# Fitting an antibody to a DsrE family protein

How can a binder cover a hydrophobic patch while accommodating the charges around it? This largely helical site on an archaeal DsrE family protein sets valine, alanine and methionine among acidic and basic side chains, which are costly to strip of water. The binder is an antibody Fv. All structures and binding effects here are computed, not measured, and may be mistaken.

Target sequence: MTDKKDLLVIISSSDREKILTALMYARNTHKYEWMGKVRVVFFGPAQRVLVDDAEIASEVDSMVTMVEPVACKYISDRDDLSEMTSKIGVRVEYVGTIIADYINRGFVPMVW

Starting design: VH: EVTLKESGPALVKPTQTLTLTCTFSGFSSSIEGMAVGWIRQPPGKALEWLANIDLQNRKYYNPSLKNRLTISKDTSKNQVVLTMTNMDPVDTATYYCARIMLRILYVWGQGTMVTVSS VL: DIQMTQSPSSLSASVGDRVTITCLASEDIKKLLAWYQQKPGKAPKLLIYASSKLQSGVPSRFSGSGSGTDYTLTISSLQPEDFATYYCQQSKSRPMTFGGGTKVEIK

Backbone model:
């Protein structure tokens, strides 16, 4: 079948274990080709945890080329996270149109 | 650019409680979105972690000092406050506050020297 | 707690020398290590984070390496302004702990 779906993992929770589980699922889905393309968006309280937790930041950094992560610029600028978020390897962009574009291109959204 | 400045007494008598304040400036939002820590350095000695408060207001204390320390945020004043009870001459040190990212002390205050003596 | 053993405690070197400072962690810290420089009378300054990533504005003569328990800060060509005390700090787990420091003196 040519209909293997692409996955958009939206990580919003401030819960450390939920964030780690979402990243594990994104990594494994990419690694084992369970789905097509895998993309990650940080949108919400998770953005503060990303710059607070060195293990999460390291895990994300190791996945940058696999899942091309993006974080919401509005929240990152509001909370002064943008410089460190970028140093981790996560692009900082207004994500509303990015999420919409992924969904319009057939990505299946999964919110964590 | 975010800057931090410590303030508090330069001299404290043994057994008194030390209160230190870290004041933030140079940013457009409240300190709600900031993790902050306190570090001390006795003269000529190594750095020692004291306490931090994270983005979710969870508080972490150096286990060897945890019964003596209290950390809190005062978001209305853009301040983080550290109290340390039962001061002793061995607590004489320069006290720093710092902004924490990735459990790294990313931006440091200038430090404030606290001497504990009779 | 993760203990950090830093060596040497002090060293003297000439301008232009290659200087190496080491930190040993009591357990695998997965490259979650930072290096700070502290000049006399001043607050520490972040040099390197995540073992090898250079902080903005830090001269390229500073570099970090290592993995597992063994980590190194290298100054490839020592300059007069590099007279300072250097500290490592593990950022893997709480409480975050520091090495004992290395004082670098210019001959």
């Amino acid at each position: 079948m040519t209909d293997k779906k692409d996955l958009l993992v939206i990580i919003s929770s401030s819960d450390r274990e939920k964030i780690l589980t979402a990243l594990m699922y994104a990594r494994n889905t990419h690694k084992y080709e369970w789905m097509g393309k895998v993309r990650v968006v940080f949108f919400g309280p998770a953005q503060r945890v990303l710059v607070d937790d060195a293990e999460i930041a390291s895990e994300v950094d190791s996945m940058v080329t696999m899942v091309e992560p993006v974080a919401c610029k509005y929240i990152s600028d509001r909370d002064d996270l943008s410089e460190m978020t970028s140093k981790i390897g996560v692009r900082v962009e207004y994500v509303g149109t990015i999420i919409a574009d992924y969904i319009n291109r057939g990505f299946v959204p999964m919110v964590w | 650019e975010v800057t931090l400045k410590e303030s508090g007494p330069a001299l404290v008598k043994p057994t008194q409680t030390l209160t230190l304040t870290c004041t933030f400036s140079g940013f457009s939002s409240s300190i709600e979105g900031m993790a902050v820590g306190w570090i001390r350095q006795p003269p000529g000695k190594a750095l020692e972690w004291l306490a931090n408060i994270d983005l979710q207001n969870r508080k972490y204390y150096n286990p060897s000092l945890k019964n003596r320390l209290t950390i809190s945020k005062d978001t209305s004043k853009n301040q983080v406050v550290l109290t340390m009870t039962n001061m002793d001459p061995v607590d004489t040190a320069t006290y720093y506050c710092a902004r924490i990212m990735l459990r790294i002390l990313y931006v440091w205050g200038q430090g404030t020297m606290v001497t504990v003596s009779s | 707690d993760i203990q950090m053993t830093q060596s040497p405690s002090s060293l003297s070197a000439s301008v232009g020398d290659r200087v190496t400072i080491t930190c040993l962690a009591s357990e695998d810290i997965k490259k979650l290590l930072a290096w700070y420089q502290q000049k006399p009378g001043k607050a520490p300054k972040l040099l390197i984070y995540a073992s090898s990533k250079l902080q903005s504005g830090v001269p390229s003569r500073f570099s970090g390496s290592g993995s597992g328990t063994d980590y190194t800060l290298t100054i490839s060509s020592l300059q007069p302004e590099d007279f300072a005390t250097y500290y490592c700090q593990q950022s893997k787990s709480r409480p975050m702990t520091f090495g004992g420091g290395t004082k670098v003196e210019i001959k």

Numbering runs sequentially along each chain, not by an antibody scheme. Binder residues are marked heavy or light, and all others belong to the target. Each candidate is compared with the current lead, initially the starting design.

## Heavy L102H

What happens when histidine replaces leucine in CDR-H3?

Heavy L102H ranks worse. The leucine lies against V51, A54, A57, M84 and I88, and its backbone hydrogen-bonds to that of V51. The candidate cannot be placed reliably, so its contacts are unknown, but a polar ring probably suits this hydrophobic patch poorly.

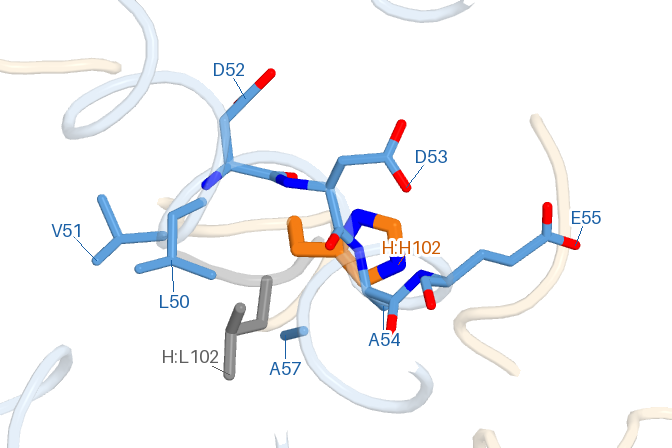
Heavy L102H is overlaid on the earlier pose, with the old side chain gray, the new one orange, and target residues including V51, A54 and A57 blue. These views use one predicted model apiece and draw its polar contacts as dashes; some don't hold up in repeat predictions, and the text doesn't count them.

## Heavy G33Y

How does tyrosine fare in place of a CDR-H1 glycine?

Heavy G33Y is predicted to improve binding greatly and becomes the current lead. Glycine only grazes R48, D79 and L81, whereas tyrosine rests against R48 and D79, plausibly filling empty space. Elsewhere, heavy M101 reaches V51 and light Q55 hydrogen-bonds to K87, although heavy L102 leaves A57.

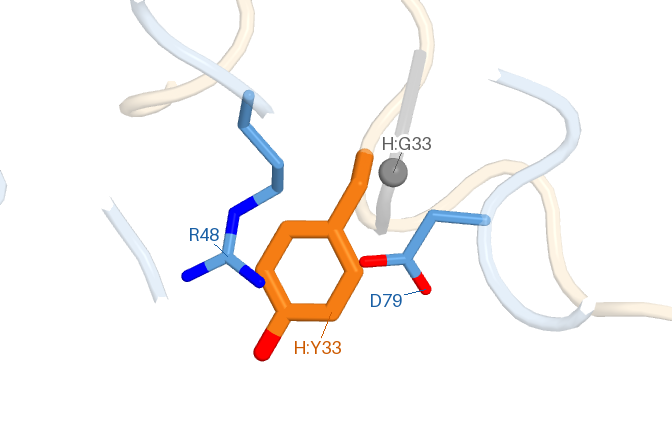
Heavy G33Y is shown with target R48 and D79.

## Light L32K

Does lysine suit this CDR-L1 position?

With light L32K, predicted binding is far weaker. Leucine covers A54 and E55, while lysine merely brushes S58 and forms no salt bridge with E55. Heavy L102 also loses A54, and heavy R103 loses its salt bridge to D53. Nonpolar cover here seems more useful than a positive charge.

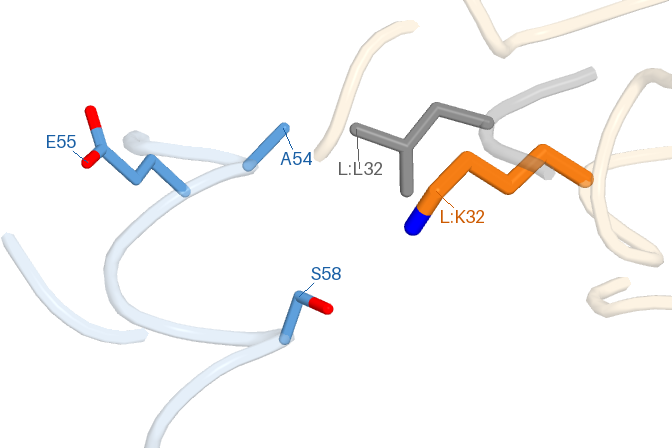
Light L32K appears beside target A54, E55 and S58.

## Heavy R103N

What comes of trading a CDR-H3 arginine for asparagine?

Heavy R103N ranks better and is carried forward. The salt bridge with D53 disappears, leaving only faint contact with D52, so the contacts offer no obvious gain. Arginine sits near the positive R16 in the starting model, and that repulsion, or the cost of burying a charge, may outweigh the bridge.

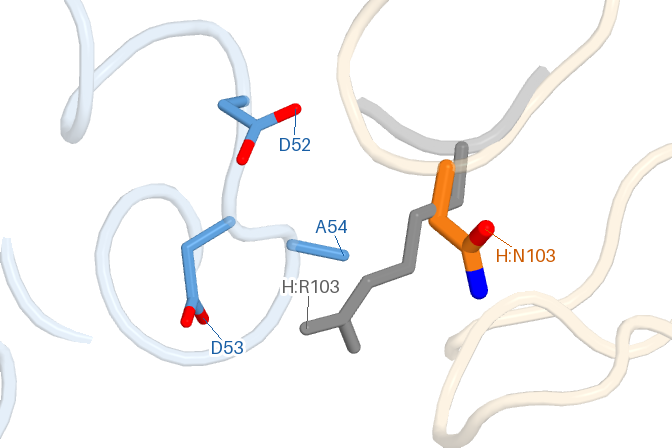
Heavy R103N is drawn with target D52, D53 and A54.

## Light S91T

What does an extra methyl group do in CDR-L3?

The light S91T candidate is expected to be a much weaker binder. Both serine and threonine hardly reach A54. Some packing is gained elsewhere, but the salt bridge from light R94 to D52 is lost. The branched side chain may shift the loop, though its own contacts do not explain so large a drop.

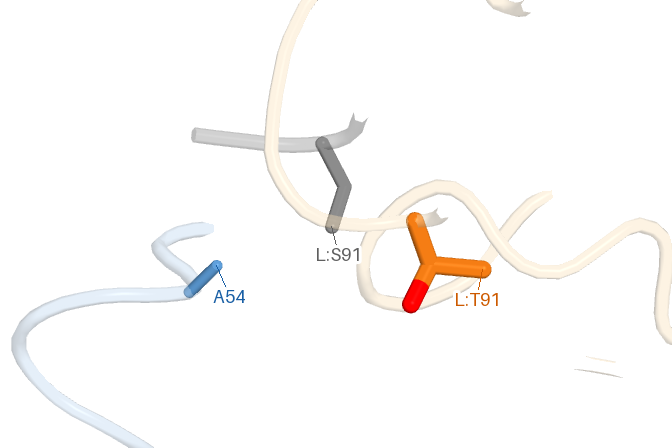
Light S91T is shown near target A54.

## Light Q55E

How does an acid compare with an amide in CDR-L2?

Light Q55E ranks about the same, so glutamine stays. Its hydrogen bond to K87 becomes a salt bridge in the candidate. The added attraction may be offset by the cost of taking water from glutamate.

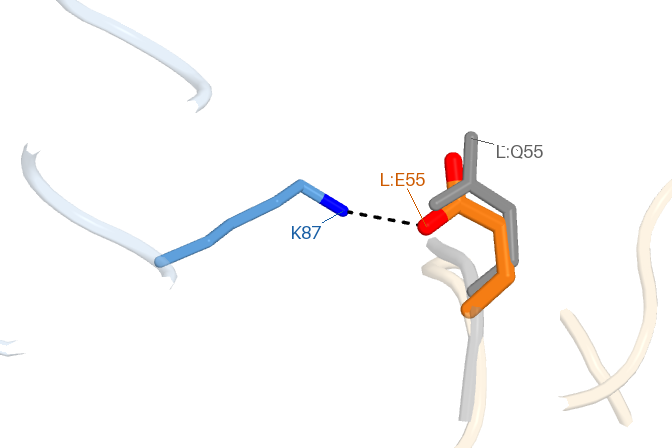
Light Q55E appears with target K87.

## Heavy Y33D

Can aspartate stand in for the CDR-H1 tyrosine?

Heavy Y33D is far inferior by the score. Tyrosine lies against R48 and D79, while the candidate yields no trustworthy placement. Aspartate might attract R48, but it offers little packing surface and could be repelled by D79.

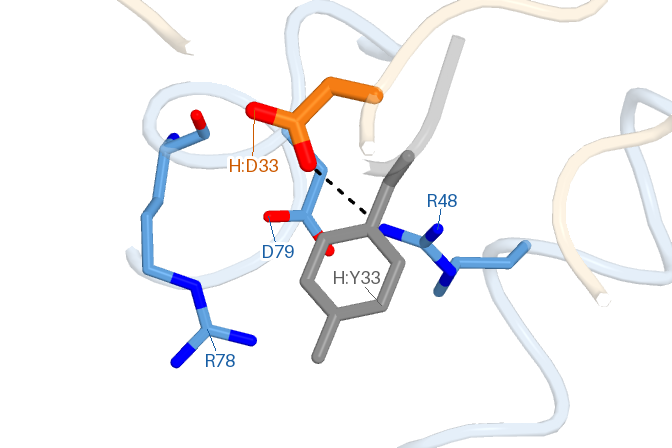
Heavy Y33D is drawn with target R48, R78 and D79.

## Heavy Y33T

What about threonine at the same position?

Heavy Y33T is predicted to impair binding. Threonine still meets R48 and D79, so the partners alone do not explain the decline. Its smaller side chain probably covers them less fully than a ring does.

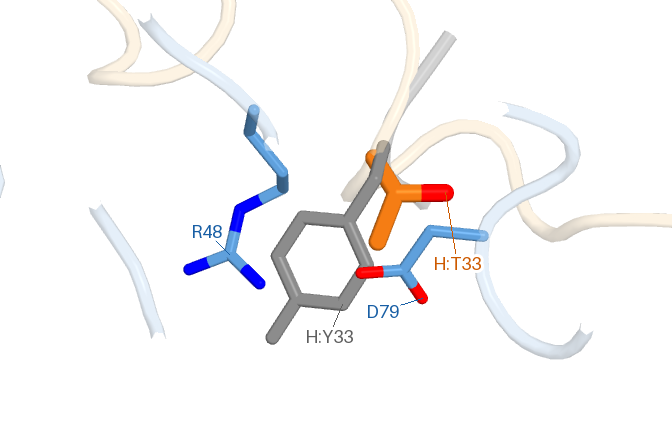
Heavy Y33T appears beside target R48 and D79.

## Heavy Y33F

Does the tyrosine's hydroxyl matter?

Predicted binding is essentially unchanged with heavy Y33F, and the current lead keeps tyrosine. Phenylalanine preserves the packing against R48 and D79, while heavy R58 gains a salt bridge to D52. Together, the swaps here suggest that the aromatic ring supplies the benefit.

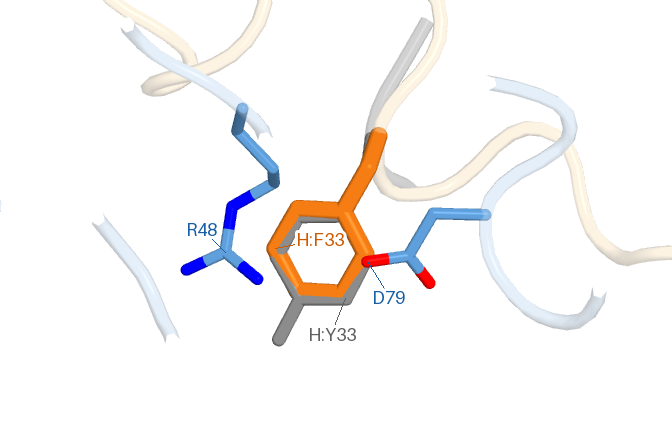
Heavy Y33F is shown with target R48 and D79.

## Light R94H

How does histidine compare with arginine in CDR-L3?

Light R94H ranks worse. Arginine forms a salt bridge with D52, whereas histidine makes no lasting contact with the target. Shorter and mostly neutral, it probably lacks both the reach and the charge for this pairing.

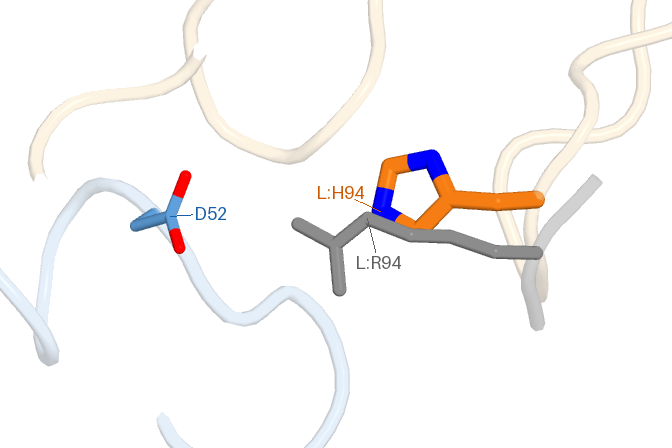
Light R94H is drawn near target D52.

## Heavy I104M

What follows when a CDR-H3 isoleucine becomes methionine?

Heavy I104M is expected to give a stronger binder and becomes the current lead. Isoleucine has no consistent target contact, and methionine just reaches M84. A close approach between two acids, heavy D54 and target D52, also disappears. The flexible, unbranched chain may help the loop settle, but the contact evidence is thin.

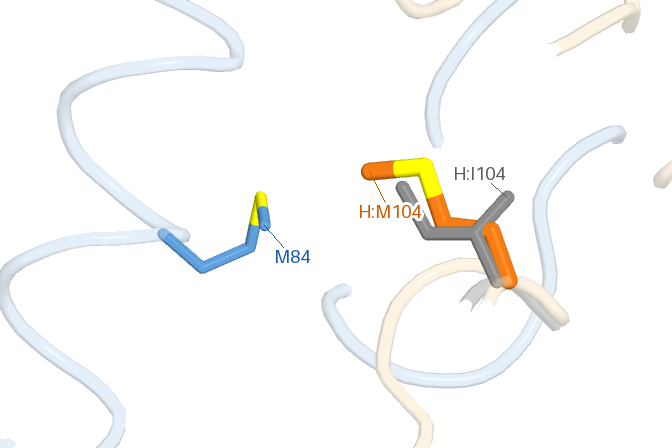
Heavy I104M appears with target M84.

## Light L32W

How does a large aromatic side chain fare in CDR-L1?

Light L32W ranks far worse. Tryptophan keeps leucine's contact with A54 but exchanges E55 for S58. Heavy L102 trades A54 for D52 and A57, and a backbone hydrogen bond that heavy N103 now makes with D52 is lost. The bulky ring seems to disturb the seating of CDR-H3.

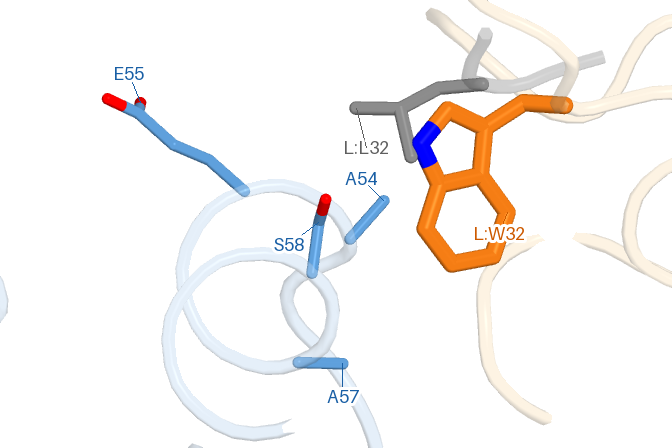
Light L32W is shown among target A54, E55, A57 and S58.

## Light R94K

Can lysine do the job of the CDR-L3 arginine?

Light R94K is about level by the score, and arginine is retained. Either residue forms the salt bridge with D52. Set beside the histidine result, this suggests that a long, positive side chain is what counts.

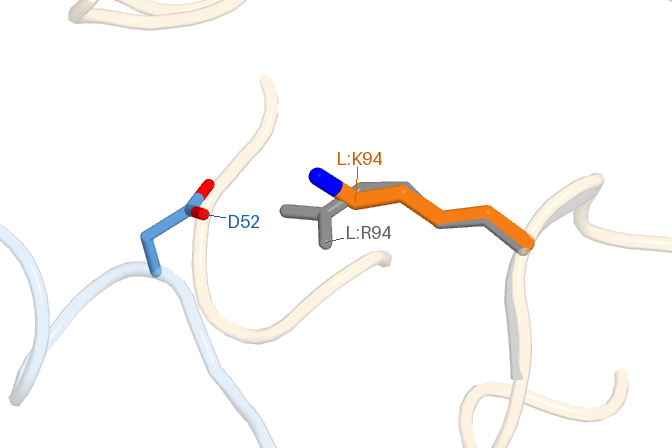
Light R94K appears beside target D52.

## Heavy N103R

What if arginine returns to CDR-H3, now next to methionine?

Predicted binding is weaker with heavy N103R. The backbone hydrogen bond to D52 survives, and arginine adds packing and a salt bridge with D53, but it also comes close to R16. As in the earlier comparison, the positive charge appears to cost more than it earns.

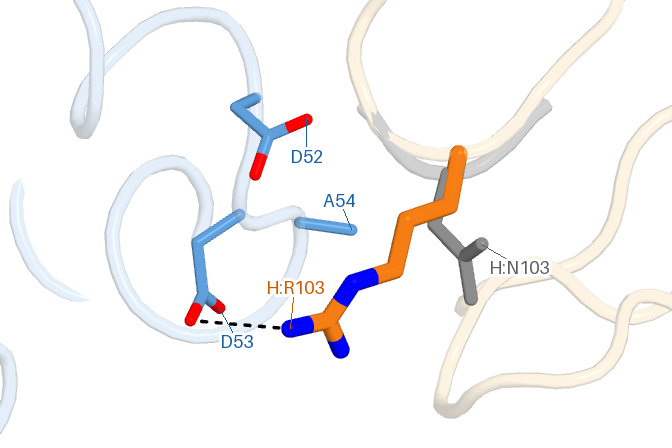
Heavy N103R is shown with target D52, D53 and A54.

## Heavy M101F

What does phenylalanine do in place of this CDR-H3 methionine?

Heavy M101F is predicted to impair binding severely. The ring keeps methionine's contacts with V51 and M84 and adds K87 and I88. However, heavy L102 loses M84, and D52 loses both its backbone bond to heavy N103 and its salt bridge to light R94. Despite gains elsewhere, the rigid ring probably crowds its neighbours out of position.

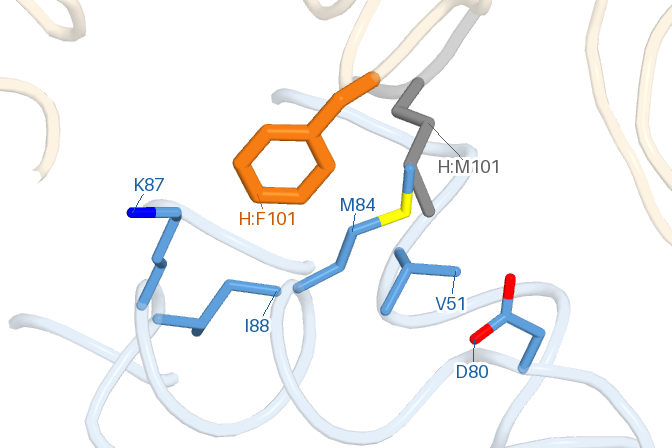
Heavy M101F is drawn among target V51, D80, M84, K87 and I88.

## Light L32D

Does a small acid suit the CDR-L1 leucine's place?

The light L32D candidate is expected to be a far weaker binder. Aspartate gives up the packing on A54 and E55 and finds no stable partner, perhaps because E55 repels it. Hydrogen bonds from heavy N103 and light Q55 also vanish. As with lysine and tryptophan, heavy L102 loses A54, suggesting that the two leucines fit there together.

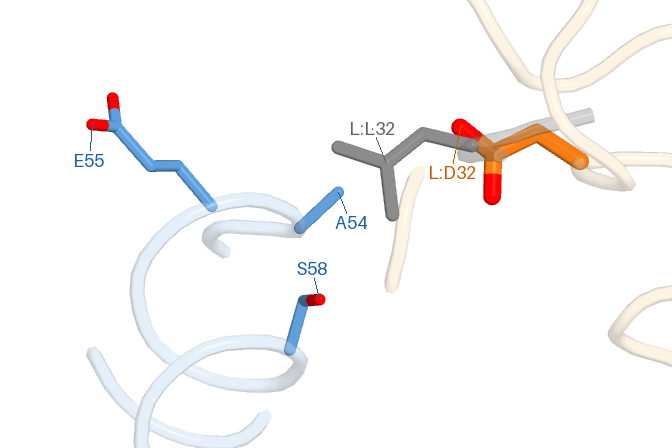
Light L32D appears with target A54, E55 and S58.

## Heavy G33Y+R103N+I104M

Which design ranks highest overall?

The one carrying heavy G33Y+R103N+I104M, with its light chain unchanged, ranks far better than the start and has a confidently predicted interface.

Final design: VH: EVTLKESGPALVKPTQTLTLTCTFSGFSSSIEYMAVGWIRQPPGKALEWLANIDLQNRKYYNPSLKNRLTISKDTSKNQVVLTMTNMDPVDTATYYCARIMLNMLYVWGQGTMVTVSS VL: DIQMTQSPSSLSASVGDRVTITCLASEDIKKLLAWYQQKPGKAPKLLIYASSKLQSGVPSRFSGSGSGTDYTLTISSLQPEDFATYYCQQSKSRPMTFGGGTKVEIK

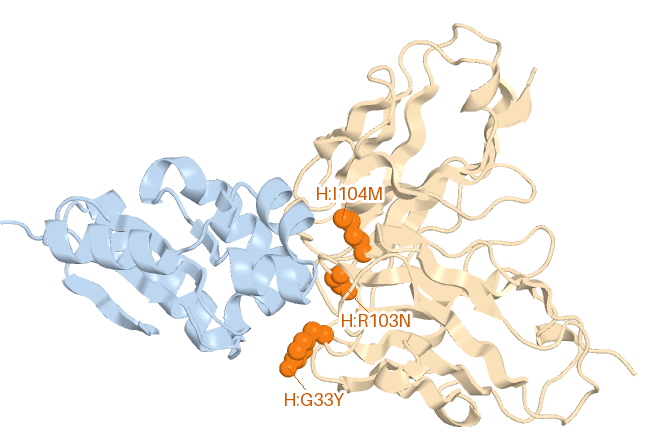
The final complex has the target in pale blue and the binder in pale orange, with side chains that differ from the start as orange spheres.

What does this target want from a binder?

The predictions favor a closely fitted, nonpolar core: heavy M101 and heavy L102 against V51 and M84, with light L32 joining heavy L102 over A54. They also favor tyrosine or phenylalanine at heavy 33 against R48, and methionine over isoleucine at heavy 104.

Around that core, they favor arginine or lysine at light 94 for D52, glutamine or glutamate at light 55 for K87, and neutral asparagine at heavy 103. Salt bridges from heavy R99 to D80 and light K53 to D61 also appear in the model, though no swap tests them.

The predictions argue against charged or bulkier residues in the core, small ones at heavy 33, threonine at light 91 and arginine at heavy 103. An added contact seems worthwhile only when the surrounding packing and backbone hydrogen bonds largely survive it.